Student: The target is the CbiX/SirB N-terminal domain-containing protein from a Leptospiraceae bacterium: MRSNRGFILLDHGSRRAEANAVVEAVAGEIQNRRPDLSVAWAHLEICPPDLRSVVANMAEDGKREIIVHPFMLAPGKHAARDIPGLVATLESEYPQISFRVTAPIGAHPDLATIVLDRAKV

The starting nanobody is: QVQLVESGGGLVQAGGSLRLSCAASGLTFSDYVNGWFRQAPGKEREFVAAIGPAGATFYADSVKGRFTISRDNSKNTQYLQMNSLKPEDTAVYYCAASTPYRPNEGRNADYWGQGTQVTVSS

Predicted starting complex, target first:
Amino acid sequence: MRSNRGFILLDHGSRRAEANAVVEAVAGEIQNRRPDLSVAWAHLEICPPDLRSVVANMAEDGKREIIVHPFMLAPGKHAARDIPGLVATLESEYPQISFRVTAPIGAHPDLATIVLDRAKV
Amino acid sequence: QVQLVESGGGLVQAGGSLRLSCAASGLTFSDYVNGWFRQAPGKEREFVAAIGPAGATFYADSVKGRFTISRDNSKNTQYLQMNSLKPEDTAVYYCAASTPYRPNEGRNADYWGQGTQVTVSS
């Protein structure tokens, strides 16, 4: 019933609820499509939950693999350096967990499809 | 001490509507992922709907377009508006709250209400 793999969408965080609602919505949609994963979101800064607390909770749940996805189109220099560094620190704190950081959304080819769909053309 | 108290259940004919309420004490709903689950006799408890701290909403496919989850932070209360009810919606409905890093889909929540019966007759 419960998944052994954690999957975390990580964005920058915002004081604006509508900005934070985006990562919440996408995490929920992924969880609907992938019941075999334990899907959560985290914010790099500004508001809870942060990545460290989400990982701590997943470790308590017995997760053995955690995948971190930077939920960003074009991460700035801080995110591009800071996220791998933060995950490396968590790897040393949780040696029982295998971590992987994916590429961010970036210029993924499906984005053109999404843009055209939003434009209804 | 955390309490989640459901109300608004009852008997309704197919095609009808009900609105469930869940009032919380001992926690602030807007800090949690709030949700509804249901359990019919002889079946496993299943996810119905959830609303996150930032207001994103999630629905099981079987209820999309018919049910709407909402939250009133000033009353520390969440609601489930159920429209176009079908006999297969008959179940005990449970209010739930989970920490914000654990969406409720397919998982146990941290806190549960005692449940309210919804019966949909044909």

Tutor: Every structure and outcome here is computed rather than measured.

Student: Numbering each chain sequentially, binder Ala56 rests on target Ala21, Glu24 and Ala25, while binder Arg102 hydrogen-bonds to target Asn57 and salt-bridges Asp61. How does binding shift, if at all, with A56H+R102D?

Tutor: It is predicted to shift downward, with no reliable pose. Aspartate may repel target Asp61 and histidine may crowd the helix, but their effects aren't separated.

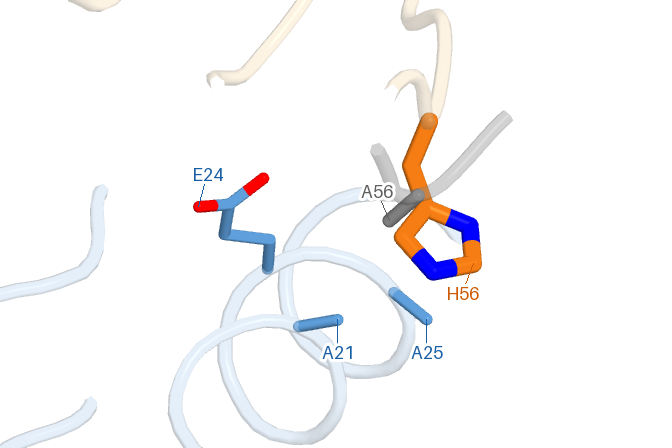
A56H beside target Ala21, Glu24 and Ala25, with the old side chain gray, the new one orange and target residues blue. Here and below, any dashes link polar atoms that lie close in one sampled model; the discussion ignores those that don't recur across predictions.

Student: Binder Glu105 touches target Gln31, and binder Gly106 has no steady partner. What's the effect of E105N+G106Y?

Tutor: Positive, by prediction. The pose shifts, Asn105 meets target Trp41, and Tyr106 lies against Gly28 and Trp41 while hydrogen-bonding to Glu24's backbone. Target Gly28 plausibly leaves room for a ring, though either mutation could be responsible. Both enter the baseline.

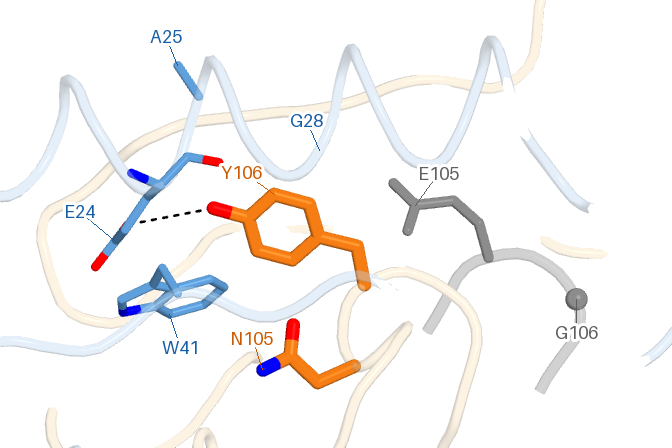
E105N+G106Y near target Glu24, Gly28 and Trp41, with the old binder laid onto the new pose.

Student: Binder Asn104 touches target Gln31 and shares a backbone hydrogen bond with Val39. Can N104R out-bind the baseline?

Tutor: No, it is predicted to fall short. Arginine keeps that bond and reaches target Trp41, but binder Ala56 and Arg107 lose hydrogen bonds to target Glu24 and Asn32. The longer side chain may unsettle the fit.

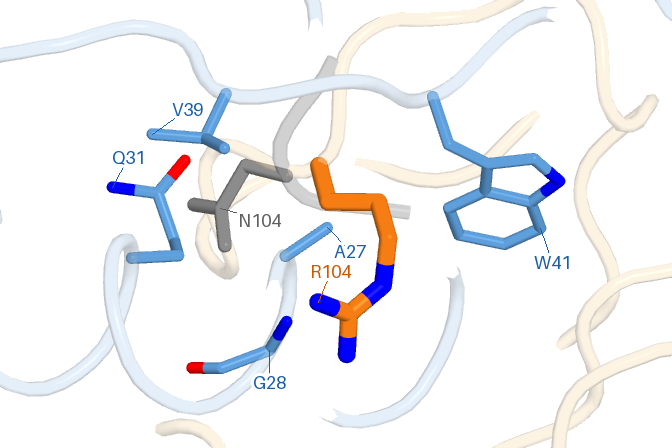
N104R near target Gln31, Val39 and Trp41.

Student: Binder Gly52 grazes target Glu24, while binder Ala56 contacts Glu24 and Ala25. Does G52R+A56H make a weaker binder?

Tutor: Yes, far weaker in the model, with no dependable placement. Both mutations enlarge small CDR2 residues facing the target helix, so crowding is likely.

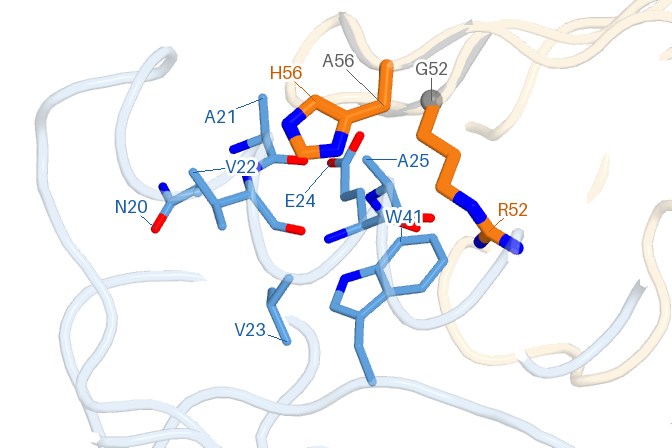
G52R+A56H laid onto the earlier pose, near target Ala21, Glu24, Ala25 and Trp41.

Student: Say we put G52N alone into the binder, at that glycine beside target Glu24. Gain, loss, or no real change?

Tutor: A large predicted loss, again without a settled pose. Even a modest, neutral side chain fares badly, suggesting that this spot needs glycine's size or backbone freedom.

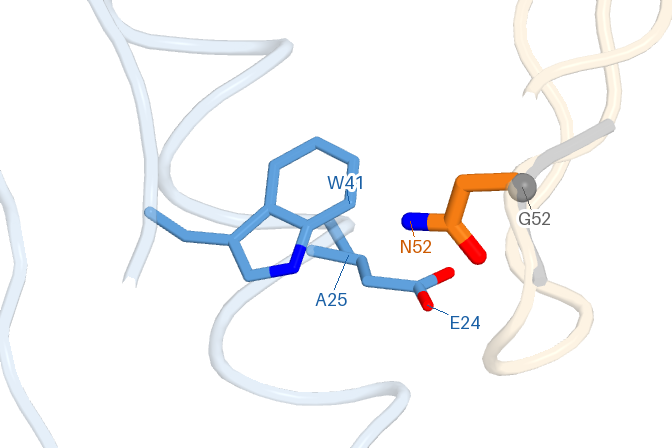
G52N laid onto the earlier pose, near target Glu24, Ala25 and Trp41.

Student: Binder Phe58 covers target Ala25 and Gly28. Is binding preserved, improved, or reduced following F58H?

Tutor: Reduced, as modelled. Histidine keeps both contacts and adds a hydrogen bond to target Glu24's backbone. That bond probably doesn't repay burying a more polar ring on a nonpolar patch.

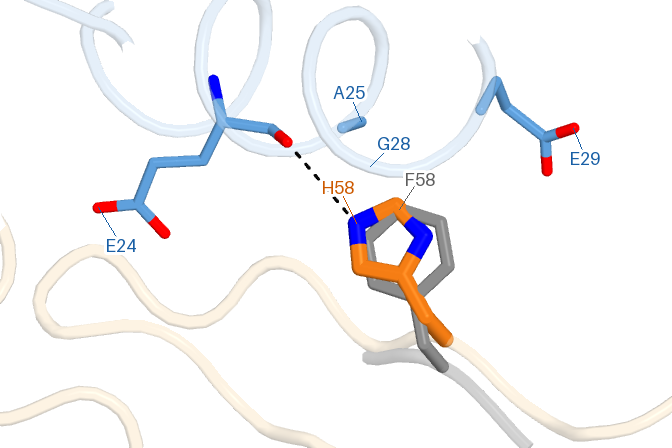
F58H beside target Glu24, Ala25 and Gly28.

Student: Binder Tyr101 leans on target Pro49 and Ser53, and binder Arg102 now only brushes Asn57. How does binding shift with Y101V+R102Y?

Tutor: Downward, in the prediction. The binder moves, putting Val101 on target Ala40 and Tyr102 on Gly28 and Gln31, and binder Ala56 loses its hydrogen bond to Glu24. The new CDR3 contacts seem a poor exchange for the old.

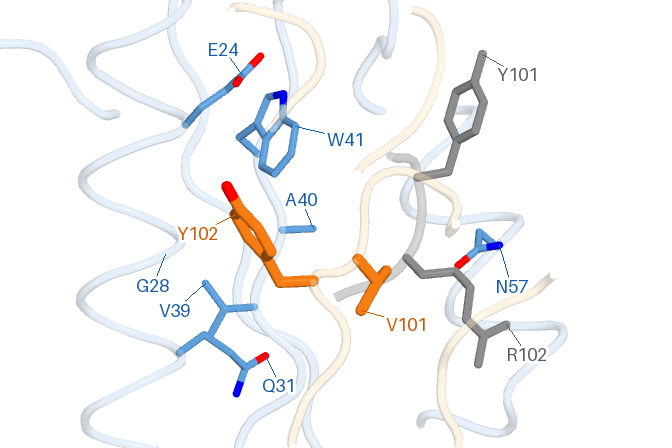
Y101V+R102Y near target Gly28, Gln31, Ala40 and Asn57, with the old binder laid onto the new pose.

Student: Binder Val33 and Asn105 both touch target Trp41. What's the effect of V33I+N105F?

Tutor: Neutral, as computed, so the baseline stays. Ile33 still contacts Trp41, which Phe105 only skims. Binder Phe58 and Tyr101 gain contacts while Pro53 and Asn104 lose some, and these changes may cancel.

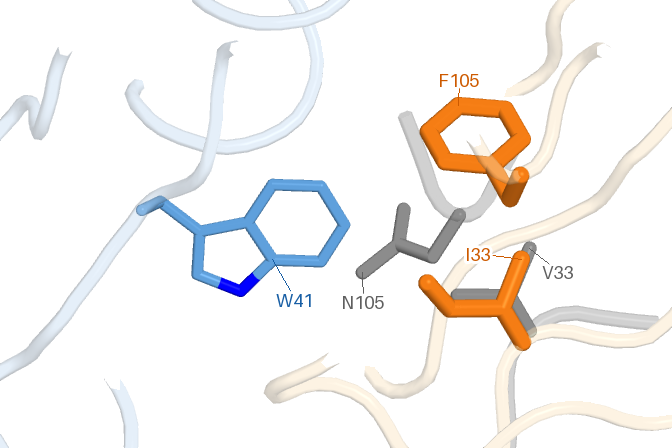
V33I+N105F beside target Trp41.

Student: Binder Tyr101 still sits on target Pro49 and Ser53. Can Y101M out-bind the baseline?

Tutor: Yes, it is predicted to. Methionine settles against target Val54 and Asn57, and binder Asn104 gains a hydrogen bond to Val39's backbone. A flexible, nonpolar chain probably fits this helix better than a rigid ring. Met101 joins the baseline.

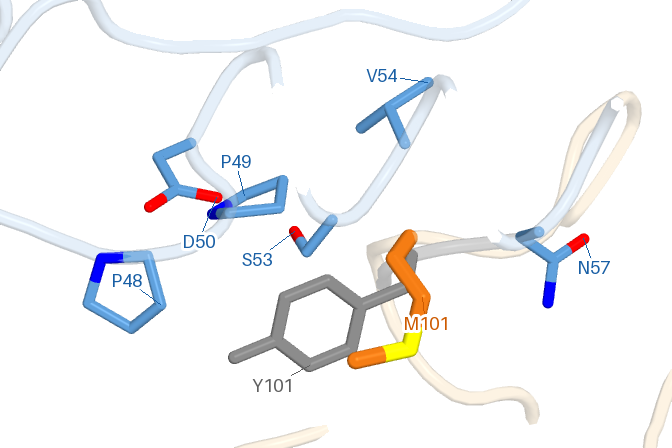
Y101M near target Pro49, Ser53, Val54 and Asn57.

Student: Binder Val33 contacts target Trp41, and binder Gly52 just reaches Glu24. Does V33W+G52Y weaken binding?

Tutor: Yes, predicted binding is far weaker, and no convincing pose emerges. Two bulky rings probably cannot fit. Losing Gly52 might suffice, as in the G52N round, so tryptophan's own effect is unknown.

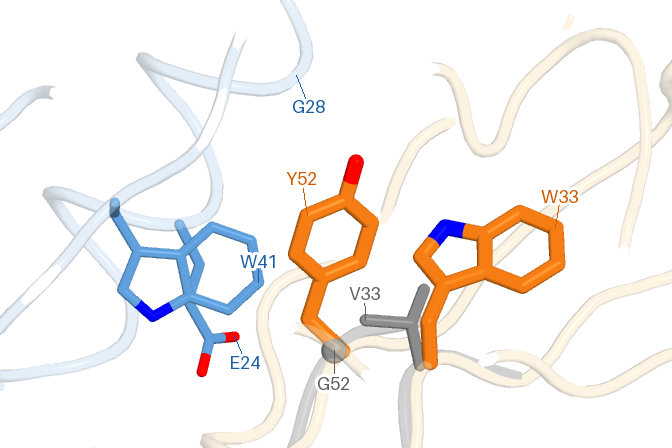
V33W+G52Y near target Glu24, Gly28 and Trp41.

Student: Binder Pro100 rests on target Pro49, and binder Arg107 grazes Gln31 and Asn32. Say we introduce P100E+R107Y: gain, loss, or no real change?

Tutor: A large loss, by prediction. Neither new residue finds a steady partner, the pose shifts, and binder Pro53 leaves target Trp41. Proline may supply both nonpolar contact and loop stiffness, though R107Y could share the blame.

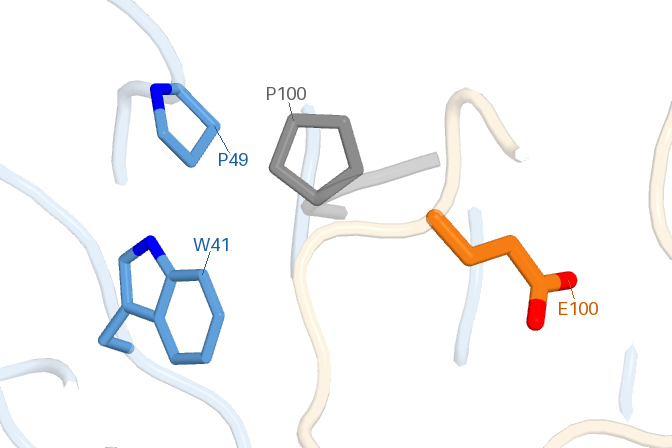
P100E near target Trp41 and Pro49.

Student: Binder Ala54 nestles among target Ala17, Asn20, Ala21 and Glu24, its backbone hydrogen-bonded to Glu24. Binder Phe58 touches Glu24, Ala25 and Gly28. Is binding preserved, improved, or reduced following A54Y+F58Y?

Tutor: Greatly reduced in the model, with no trustworthy pose. Alanine's snug site seems too small for tyrosine, although the added hydroxyl at position 58 may also matter.

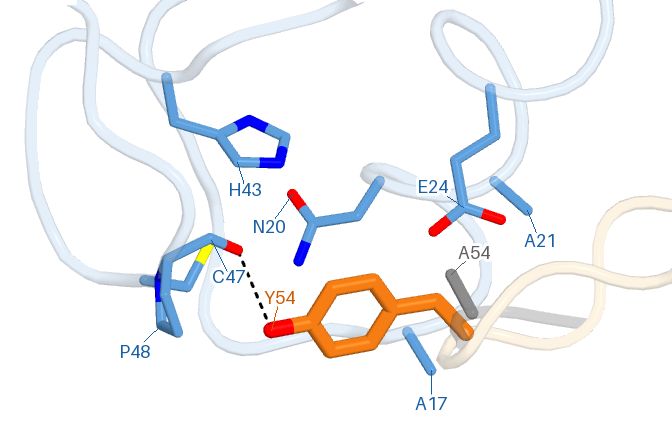
A54Y among target Ala17, Asn20, Ala21 and Glu24.

Student: Binder Arg102 makes only glancing contact with target Asn57. How does binding shift, if at all, with R102T?

Tutor: It is predicted to shift sharply downward. Threonine meets target Val39 and Ala40 in an altered pose, and binder Asn104 loses its backbone pairing with Val39. Arginine's faint contact doesn't explain so large a drop; perhaps attraction to target Asp61 helps position the loop.

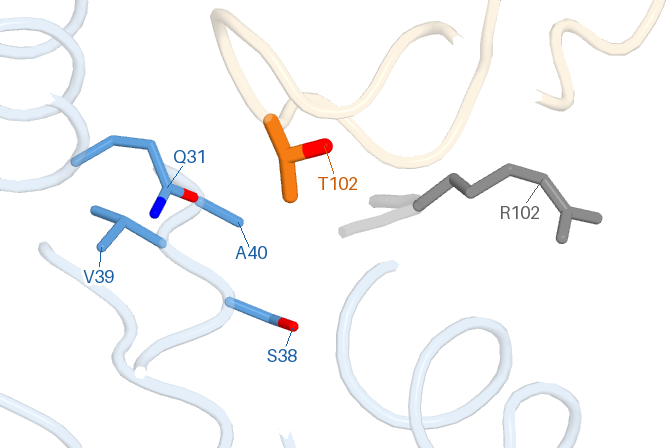
R102T near target Ser38, Val39 and Ala40, with the old binder laid onto the new pose.

Student: Binder Asn105 lies against target Trp41, while binder Ala109 has no lasting contact. What's the effect of N105F+A109Y?

Tutor: Positive, and strongly so in the prediction. Both enter the baseline. Phe105 spans target Ala27, Gly28, Gln31 and Trp41, and binder Pro103 gains Ala40 and Trp41, though binder Asn104 loses its backbone pairing. Tyr109 finds no steady partner.

Burying a ring between helix and strand plausibly helps. Yet N105F gives no gain alongside V33I on the earlier baseline, so its surroundings or Tyr109 may matter too.

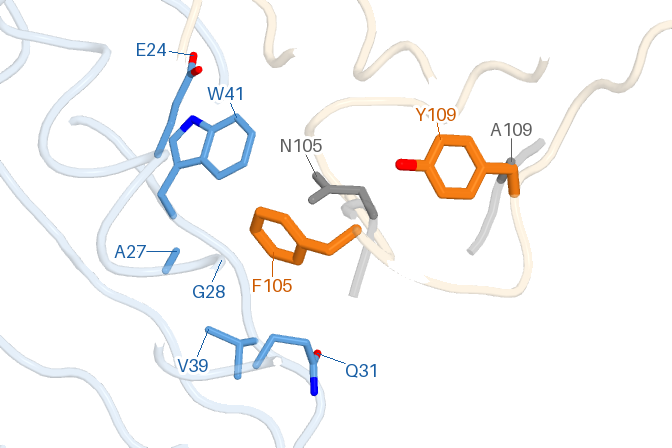
N105F+A109Y with target Ala27, Gly28, Gln31 and Trp41.

Student: Binder Val33 remains against target Trp41. Can V33E out-bind the baseline?

Tutor: No, it is predicted to fall far short, without a reliable pose. Burying a carboxylate against tryptophan probably costs it water without supplying a compensating partner.

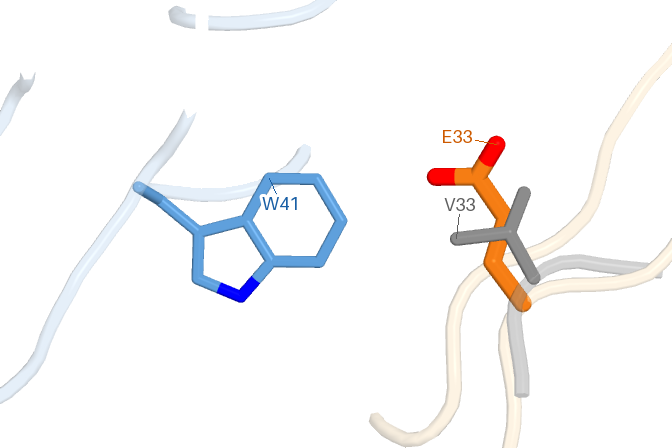
V33E beside target Trp41.

Student: Which design comes out best overall?

Tutor: The one carrying Y101M+E105F+G106Y+A109Y relative to the start. It has a confidently modelled interface and is predicted to bind far better than the starting nanobody: QVQLVESGGGLVQAGGSLRLSCAASGLTFSDYVNGWFRQAPGKEREFVAAIGPAGATFYADSVKGRFTISRDNSKNTQYLQMNSLKPEDTAVYYCAASTPMRPNFYRNYDYWGQGTQVTVSS

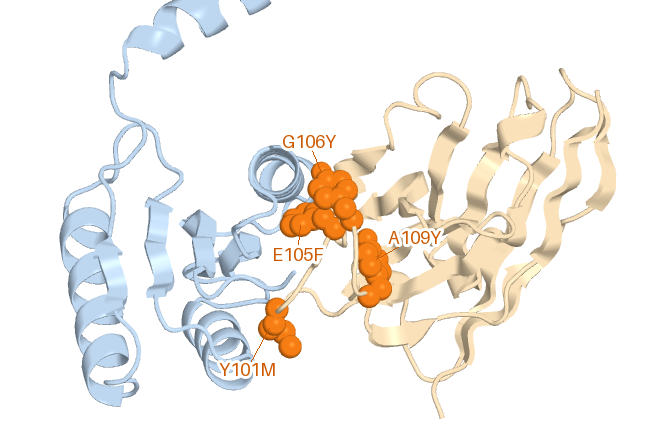
The final complex, with the target pale blue, the binder pale orange and the side chains that differ from the start as orange spheres.

Student: What does this target want from a binder?

Tutor: Along the target helix around Glu24, the predictions favor small CDR2 residues, Gly52, Ala54 and Ala56, followed by nonpolar Phe58. Of the small ones, only Gly52 is tested alone. Around target Trp41, they favor nonpolar company from binder Val33, Pro53, Pro103 and Phe105, with aromatic Tyr106 nearby on target Gly28, Gln31 and Asn32.

Elsewhere in CDR3, they favor Pro100 on target Pro49, flexible Met101 across Pro49, Ser53, Val54 and Asn57, and positive Arg102, which salt-bridges target Asp61 in the final model.

In the binder, they disfavor enlarging the small CDR2 residues, negative charge at 33, histidine at 58, arginine at 104 and replacing Arg102. Close nonpolar fit generally appears to matter more here than an extra hydrogen bond.